A nanobody on a fungal BTB domain: reading an interface one mutation at a time

The target is a BTB domain-containing protein from Rhizoctonia solani, and the stretch modelled here may be one domain of it: MAQQYEQKYTVCLQGHEFALRRSQIEFDGPNYFTACFLGDFREAETRRIELDRDPDLFRVVVSYLNGYVVLPLNEKSLPGGASLRPTLLNLRADAHFYQLDGLLKACDEEFDRRKSRYIVLGFKYRLYDHEVENAEVHGETCE

The binder is a nanobody of 112 residues, and the parent sequence we start from is: EVQLVESGGGLVQAGGSLRLSCVASGISLSGRLAAWYRQPPGNERDWVATIHFGFTYYADSVKGRFTVSRDNAKNTLYLQMNSLEPEDTATYYCWDLKKDIWGQGTLVTVSS

Computed backbone of the complex, before any changes:
Amino acid sequence: MAQQYEQKYTVCLQGHEFALRRSQIEFDGPNYFTACFLGDFREAETRRIELDRDPDLFRVVVSYLNGYVVLPLNEKSLPGGASLRPTLLNLRADAHFYQLDGLLKACDEEFDRRKSRYIVLGFKYRLYDHEVENAEVHGETCE
Amino acid sequence: EVQLVESGGGLVQAGGSLRLSCVASGISLSGRLAAWYRQPPGNERDWVATIHFGFTYYADSVKGRFTVSRDNAKNTLYLQMNSLEPEDTATYYCWDLKKDIWGQGTLVTVSS
């Protein structure tokens, strides 16, 4: 049977292999995966790329490519006990690297939701960024 | 408006060198996947080279002779072409993956 029968594309990250279908590759418009697998001869012929990026973050990327809502991140479900803010920053970096504009926008919107000083009537909150040094807060703040 | 403007083409003898430039406006080229393509007279557009962040990729026909690079401060993509051959004669186009836009092209003619 010819190669058009079922097309799987392998992304290997630090020894962890992920098999992607064409629909996943094309989910977020033209991107790094469409260029590598669907555009130019070499990786389109081998159907394989090797990357030295975090495979745990790539599981989130794959969920996104399947059409799932992956944000906001649940801190308790983060891989390896990672902290929320560094994980969101690194996911944003990977969205940029892979040219996944939908995921990048989602990350930026999540930062916007978390980045604001606020005072709730009857309660005061201390924000953990350099611009709000003397706000006093009882309650959780995200940043 | 997003624009790509190629320059640096011209007539050169076989064995010579040229450096093409592609100046972008309306987008920052930093980190983006961008490429050079060429269209020989009467033929289809062929892929030449791609740059993505610091990674570069080349068609077999130009590997070792051409170098793609990017100057983020000038928002400019470059193609350094050495050891030119008559079959390198083509209009060279700059392309941005995400916006799927092309420049108007710059003609390179390599005489034997």

Binder residues are numbered straight along the chain shown, not by an antibody scheme. Every structure and every outcome I describe is computed: a model predicts each complex and judges how well the partners bind, and nothing has been measured.

BTB domains are well known as protein-protein interaction modules. The site here mixes a greasy, aromatic surface with charged edges. On the target, P30, N31, Y32 and A35 form one patch, F97 and H96 another, and F41 sits near D40, R42 and E43. Q99 and D101 lie beyond.

In the parent, the binder's CDR3 places L97 against target P30, N31 and A35. Next to it, the side chain of K98 hydrogen-bonds to the backbone of D28, P30 and Q99 and lies against D101. In CDR2, H52, F53 and F55 gather around target F97, with H52 also hydrogen-bonding to its backbone. In CDR1, L33 covers Y32 and A35, while the backbone of G31 hydrogen-bonds to Q99. From the framework, W47 rests on D40, and K63 sits near R42, two positive charges side by side.

The first candidate carries a single mutation, L to D at position 97, in the middle of CDR3. The leucine it replaces is the one resting on target P30, N31 and A35. The mutation is predicted to be strongly deleterious, so the parent sequence stays as it is. The model no longer finds a placement it trusts, so there are no new contacts to read. A likely reason is that a negative charge is a poor replacement for a greasy side chain against proline and alanine.

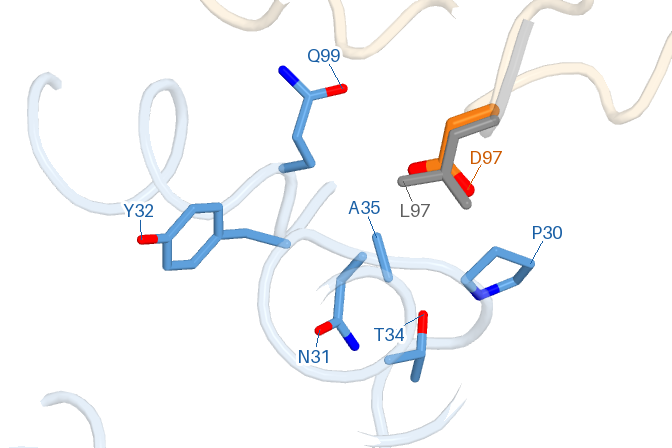
L to D at position 97, with the old side chain in gray, the new one in orange and target residues including P30, N31 and A35 in blue. Each close-up shows one of several predicted models, with close polar atoms joined by dashes; the text goes by what most predictions agree on, which may be fewer bonds.

The next candidate combines F to L at position 55, Y to F at position 57 and K to Q at position 98. In the parent, F55 lies on target F97, Y57 just grazes Y32 and E43, and K98 makes the backbone hydrogen bonds described above. Together, these mutations are predicted to be strongly deleterious, and the parent is kept. Again the model gives no dependable pose. Glutamine is polar but has no positive charge to offer D101, which may contribute, though the three changes cannot be separated.

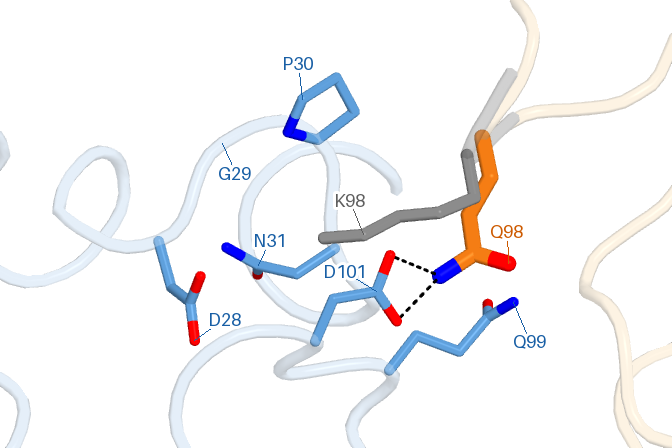
K to Q at position 98, shown with target residues D28, P30, Q99 and D101.

Now consider D to N at position 100, near the end of CDR3. This aspartate has no steady contact with the target. The mutation is predicted to be neutral, and the parent sequence is unchanged. The asparagine touches nothing on the target either, which fits the lack of effect: a charge is removed where no partner is close.

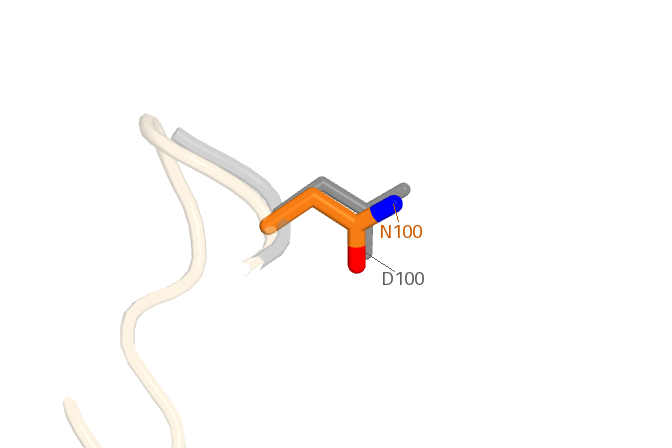
D to N at position 100, with no target residue close enough to be drawn.

Another triple follows: L to F at position 33, Y to E at position 57 and A to V at position 59. L33 covers target Y32 and A35, Y57 brushes Y32 and E43, and A59 has no steady contact. The set is predicted to be deleterious, and the parent carries on without it. F33 keeps Y32 and A35 and adds F41, so the aromatic ring does find company. But E57 lands near target E43, negative facing negative, while W47 loses D40 and L97 loses P30. The like charges are a plausible part of the cost, but the mutations were not tested apart.

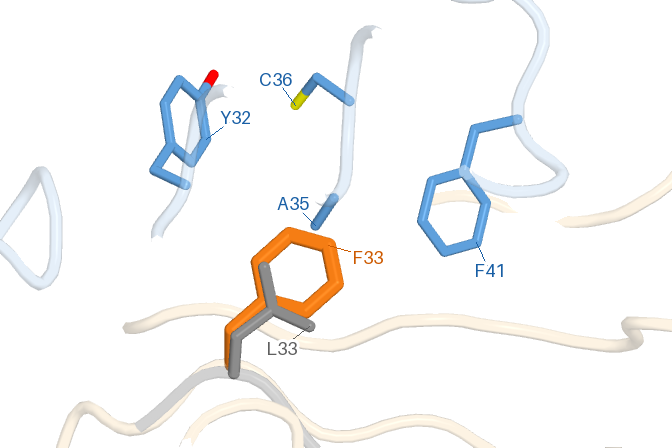
L to F at position 33, shown with target residues Y32, A35, C36 and F41.

Position 50, at the start of CDR2, comes next, with T to N. The threonine has no steady target contact in the parent. The mutation is predicted to be deleterious, and T50 remains. This one is instructive, because contacts are gained: N50 reaches target F41, L33 and A35 also meet F41, and Y37 meets D40. More touching does not guarantee a better prediction. Perhaps a polar amide is simply a poor match for the phenylalanine ring.

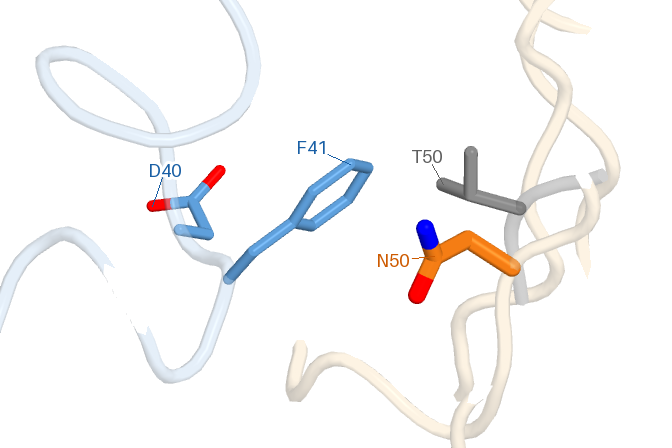
T to N at position 50, shown with target residues D40 and F41.

We return to position 97, this time with L to P. The leucine still rests on P30, N31 and A35. The mutation is predicted to be strongly deleterious, and the parent keeps its leucine. No trustworthy pose emerges. Proline is nonpolar too, so greasiness alone seems not to be enough here; its rigid ring restricts the backbone and fills space differently from leucine, which may be the trouble.

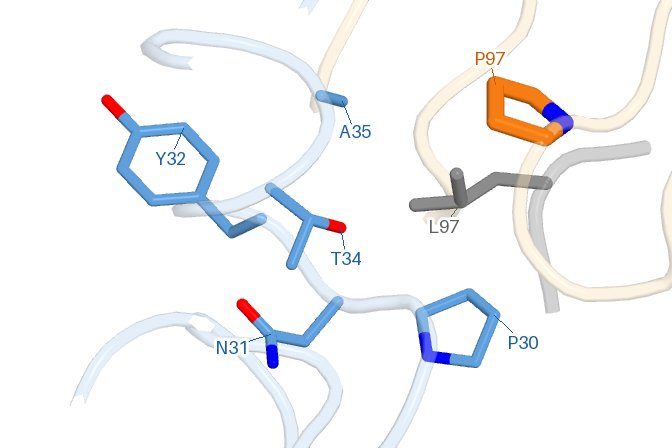
L to P at position 97, shown with target residues P30, N31, Y32, T34 and A35.

The next candidate has R to L at position 32, F to V at position 53 and K to S at position 98. R32 only skims target Q99, F53 lies across H96 and F97, and K98 holds its backbone hydrogen bonds beside D101. The combination is predicted to be strongly deleterious, and none of it is carried forward. The model cannot settle the complex. Valine gives up an aromatic ring and serine gives up a long charged arm, so either could matter, but the blame cannot be divided.

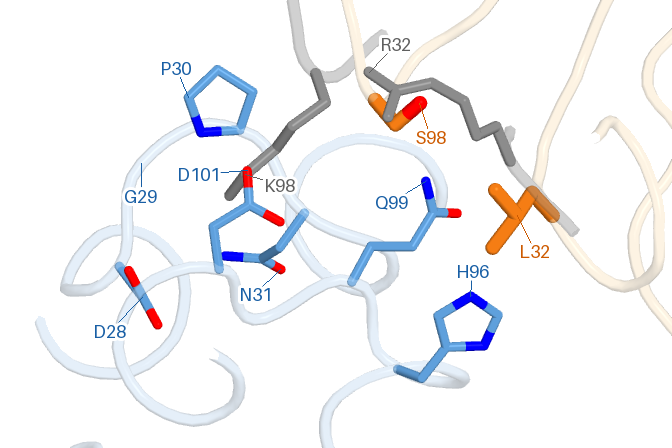
K to S at position 98 and R to L at position 32, shown with target residues including P30, H96, Q99 and D101.

Next, F to I at position 55, L to F at position 97 and K to L at position 99. F55 lies on target F97, L97 on P30, N31 and A35, and K99 has no steady contact. Together they are predicted to be beneficial, and all three enter the parent sequence. I55 still covers F97, and the new F97 of the binder covers the same P30, N31 and A35. Y57 now hydrogen-bonds to Y32 and lies against E43, while K98 moves off D101. The larger aromatic at 97 may fill its patch better, but no variant isolates it.

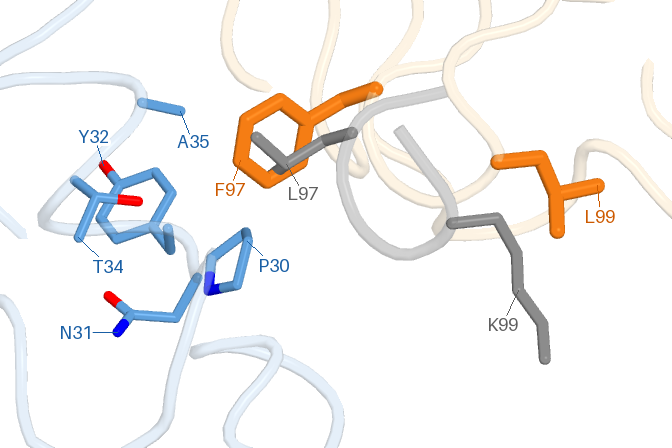
L to F at position 97 and K to L at position 99, shown with target residues P30, N31, Y32, T34 and A35.

On this new parent we have A to L at position 34, G to D at position 54 and, again, D to N at position 100. None of the three original residues has a steady target contact. The set is predicted to be beneficial, and all three are kept. None of the new side chains touches the target either; the visible change is that H52 now also reaches Q99. The contacts do not really explain the gain, and since N100 alone was neutral on the earlier parent, I would leave the cause open.

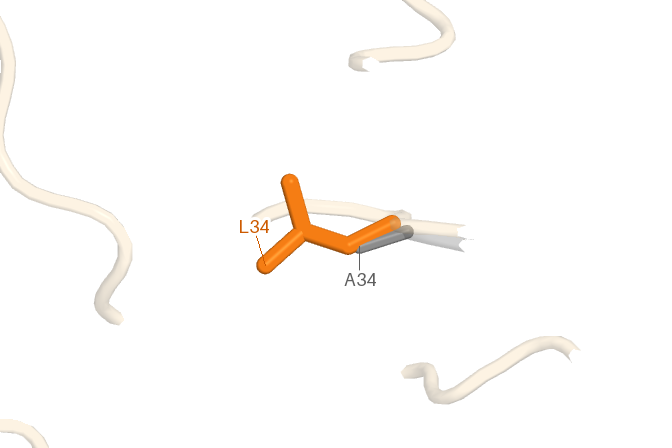
A to L at position 34, with no target residue close enough to be drawn.

If phenylalanine sits well at position 97, what about tryptophan? The mutation is F to W, and the phenylalanine touches P30, N31 and A35. It is predicted to be strongly deleterious, and F97 stays. W97 keeps A35 and picks up T34, but loses P30 and N31. L33 gains A35, while K98 loses its packing on Q99. The likely reading is size: the bigger ring system does not fit where the smaller one does.

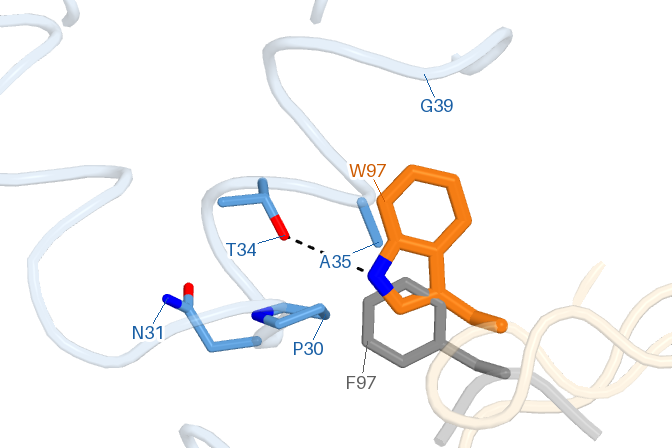
F to W at position 97, shown with target residues P30, N31, T34, A35 and G39.

Another triple: L to D at position 33, T to I at position 50 and I to L at position 55. In the current parent L33 lightly touches Y32 and A35, T50 lies against F41, and I55 covers F97. The result is predicted to be strongly deleterious, so the parent is retained. The pose is not reliable. A charge at position 33, facing a largely nonpolar surface, is a reasonable suspect, but only a suspect.

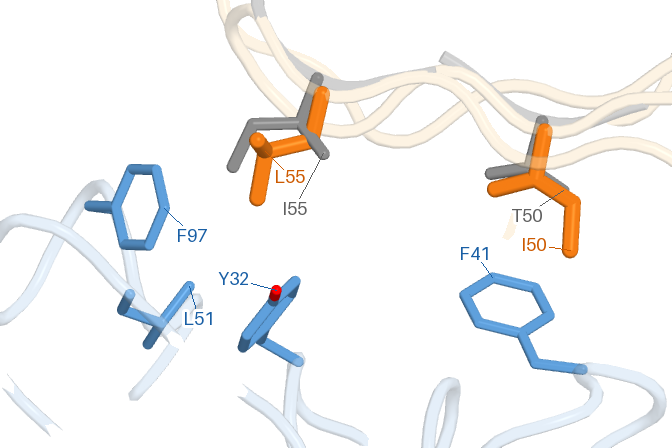
I to L at position 55 and T to I at position 50, shown with target residues Y32, F41, L51 and F97.

Position 57 returns on its own, with Y to D. The tyrosine now hydrogen-bonds to Y32 and lies against F41 and E43. The mutation is predicted to be beneficial, and D57 joins the parent sequence. It forms a salt bridge with target R42, although E43 is close and repels it. L33 and A35 now meet F41, Y37 meets D40, and K98 loses its packing on Q99. The attraction to R42 probably outweighs the repulsion. E57, in its earlier company, showed only the repulsion.

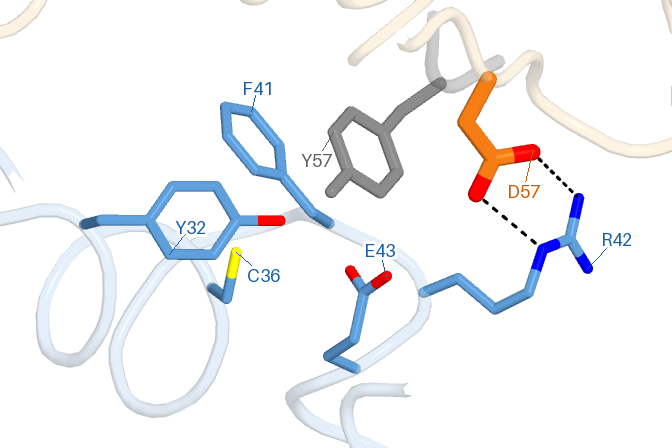
Y to D at position 57, shown with target residues Y32, F41, R42 and E43.

In CDR1, S to L at position 28 replaces a residue with no steady target contact. The mutation is predicted to be neutral, and S28 is kept. The leucine also stays clear of the target, so there is little at the interface for it to alter.

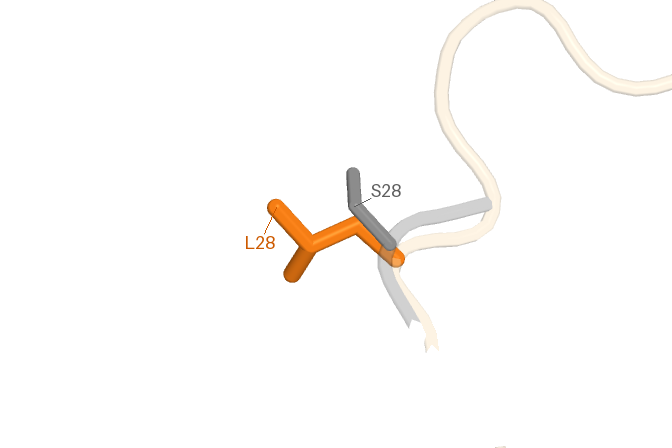
S to L at position 28, with no target residue close enough to be drawn.

At the start of CDR3, W to I at position 95 removes a tryptophan that lies on target F41. The mutation is predicted to be strongly deleterious, and W95 remains. I95 has no steady contact. The binder's F97 shifts onto F41 and leaves P30 and N31, G31 loses its hydrogen bond to Q99, and L33 and K98 pick up A35 and P30. Losing a large aromatic seems to let the neighbouring loop slip.

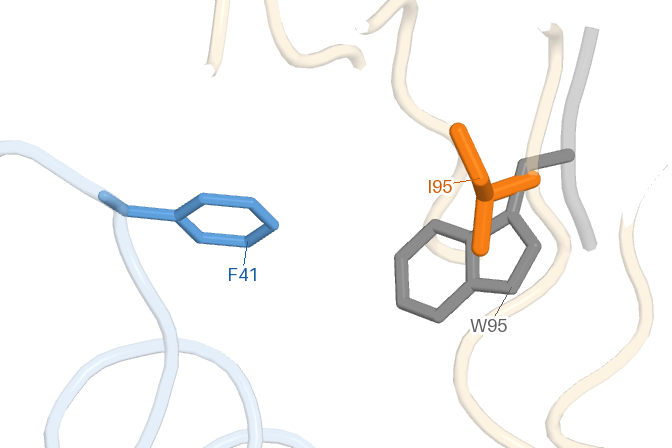
W to I at position 95, shown with target residue F41.

The next candidate has L to S at position 33, F to P at position 53 and F to N at position 97. L33 covers Y32 and F41, F53 covers H96 and F97, and the binder's F97 covers P30, N31 and A35. Together they are predicted to be strongly deleterious, and the parent is unchanged. No pose can be relied on. All three changes strip bulk or greasiness from the contact surface, which fits the result without ranking them.

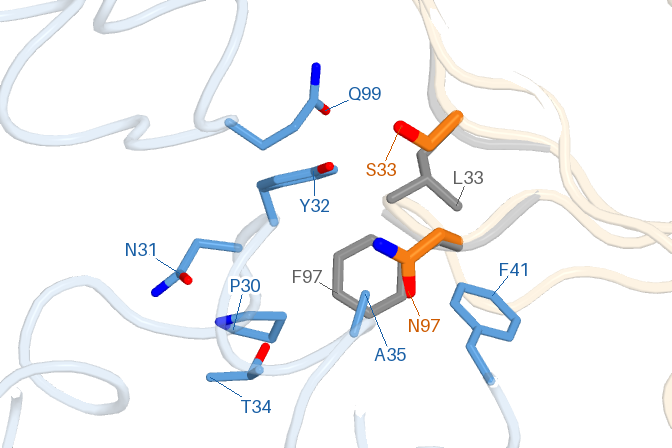
F to N at position 97 and L to S at position 33, shown with target residues including P30, Y32, A35 and F41.

Now N to D at position 100 restores the original aspartate, at a position without steady contact. It is predicted to be neutral, and the parent keeps N100. D100 touches nothing on the target, just as before.

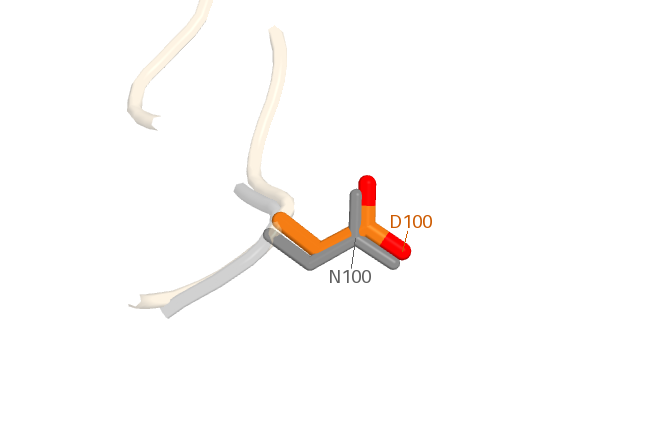
N to D at position 100, with no target residue close enough to be drawn.

The same N100D comes again with S to E at position 30 and T to I at position 56, all at positions without steady target contact. The set is predicted to be neutral, and the parent stands. None of the new side chains reaches the target, so the contacts give no reason to expect a change.

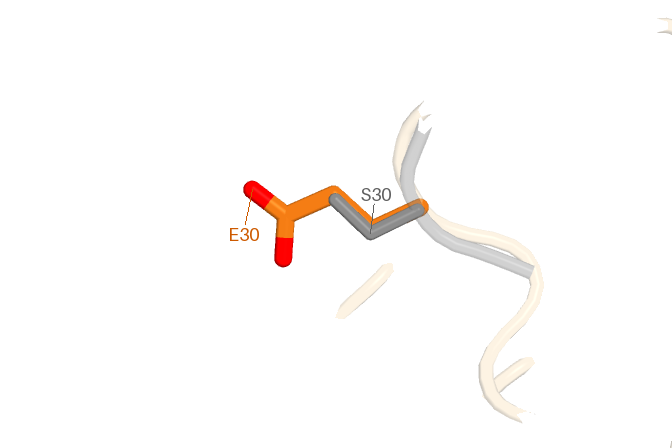
S to E at position 30, with no target residue close enough to be drawn.

The overall best is therefore the parent that took on D57, with I55, F97, L99, L34, D54 and N100 already in place. It is predicted to be far better than the starting design, and its modelled interface is confident: EVQLVESGGGLVQAGGSLRLSCVASGISLSGRLLAWYRQPPGNERDWVATIHFDITDYADSVKGRFTVSRDNAKNTLYLQMNSLEPEDTATYYCWDFKLNIWGQGTLVTVSS

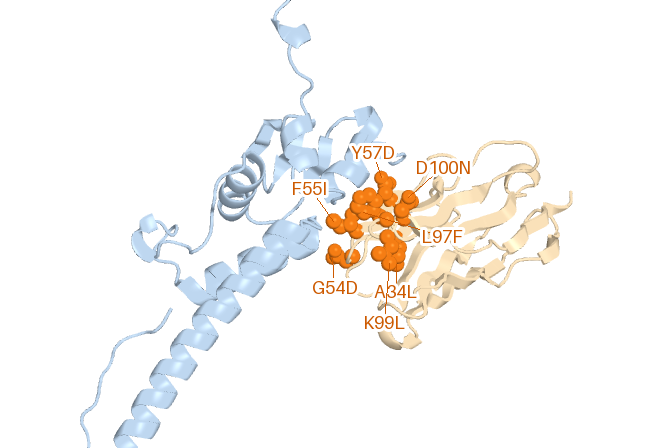
The whole final complex, with the target in pale blue, the binder in pale orange and the side chains that differ from the start as orange spheres.

So what do the predictions favor on this target? At position 97, a mid-sized greasy side chain against P30, N31 and A35: leucine works, phenylalanine came in with a beneficial set, and aspartate, proline and tryptophan each fail alone. At position 95, keep the tryptophan on F41. At position 57, aspartate pairs with R42, and D60 also reaches that arginine in the final model; glutamate did poorly, but only in company. At position 50, threonine is favored over asparagine.

Other lessons are softer, because the mutations came in groups. Leucine at 33, phenylalanine at 53 and lysine at 98 were never replaced without a predicted loss, which suggests greasy, aromatic and positively charged side chains respectively. Position 55 accepts isoleucine over F97, while leucine appeared only in losing sets. H52 holds F97 throughout but was never tested. Positions 28 and 100, away from the target, tolerate change. Above all, avoid placing charge on the greasy patches, and do not take extra contacts alone as a sign of better predicted binding.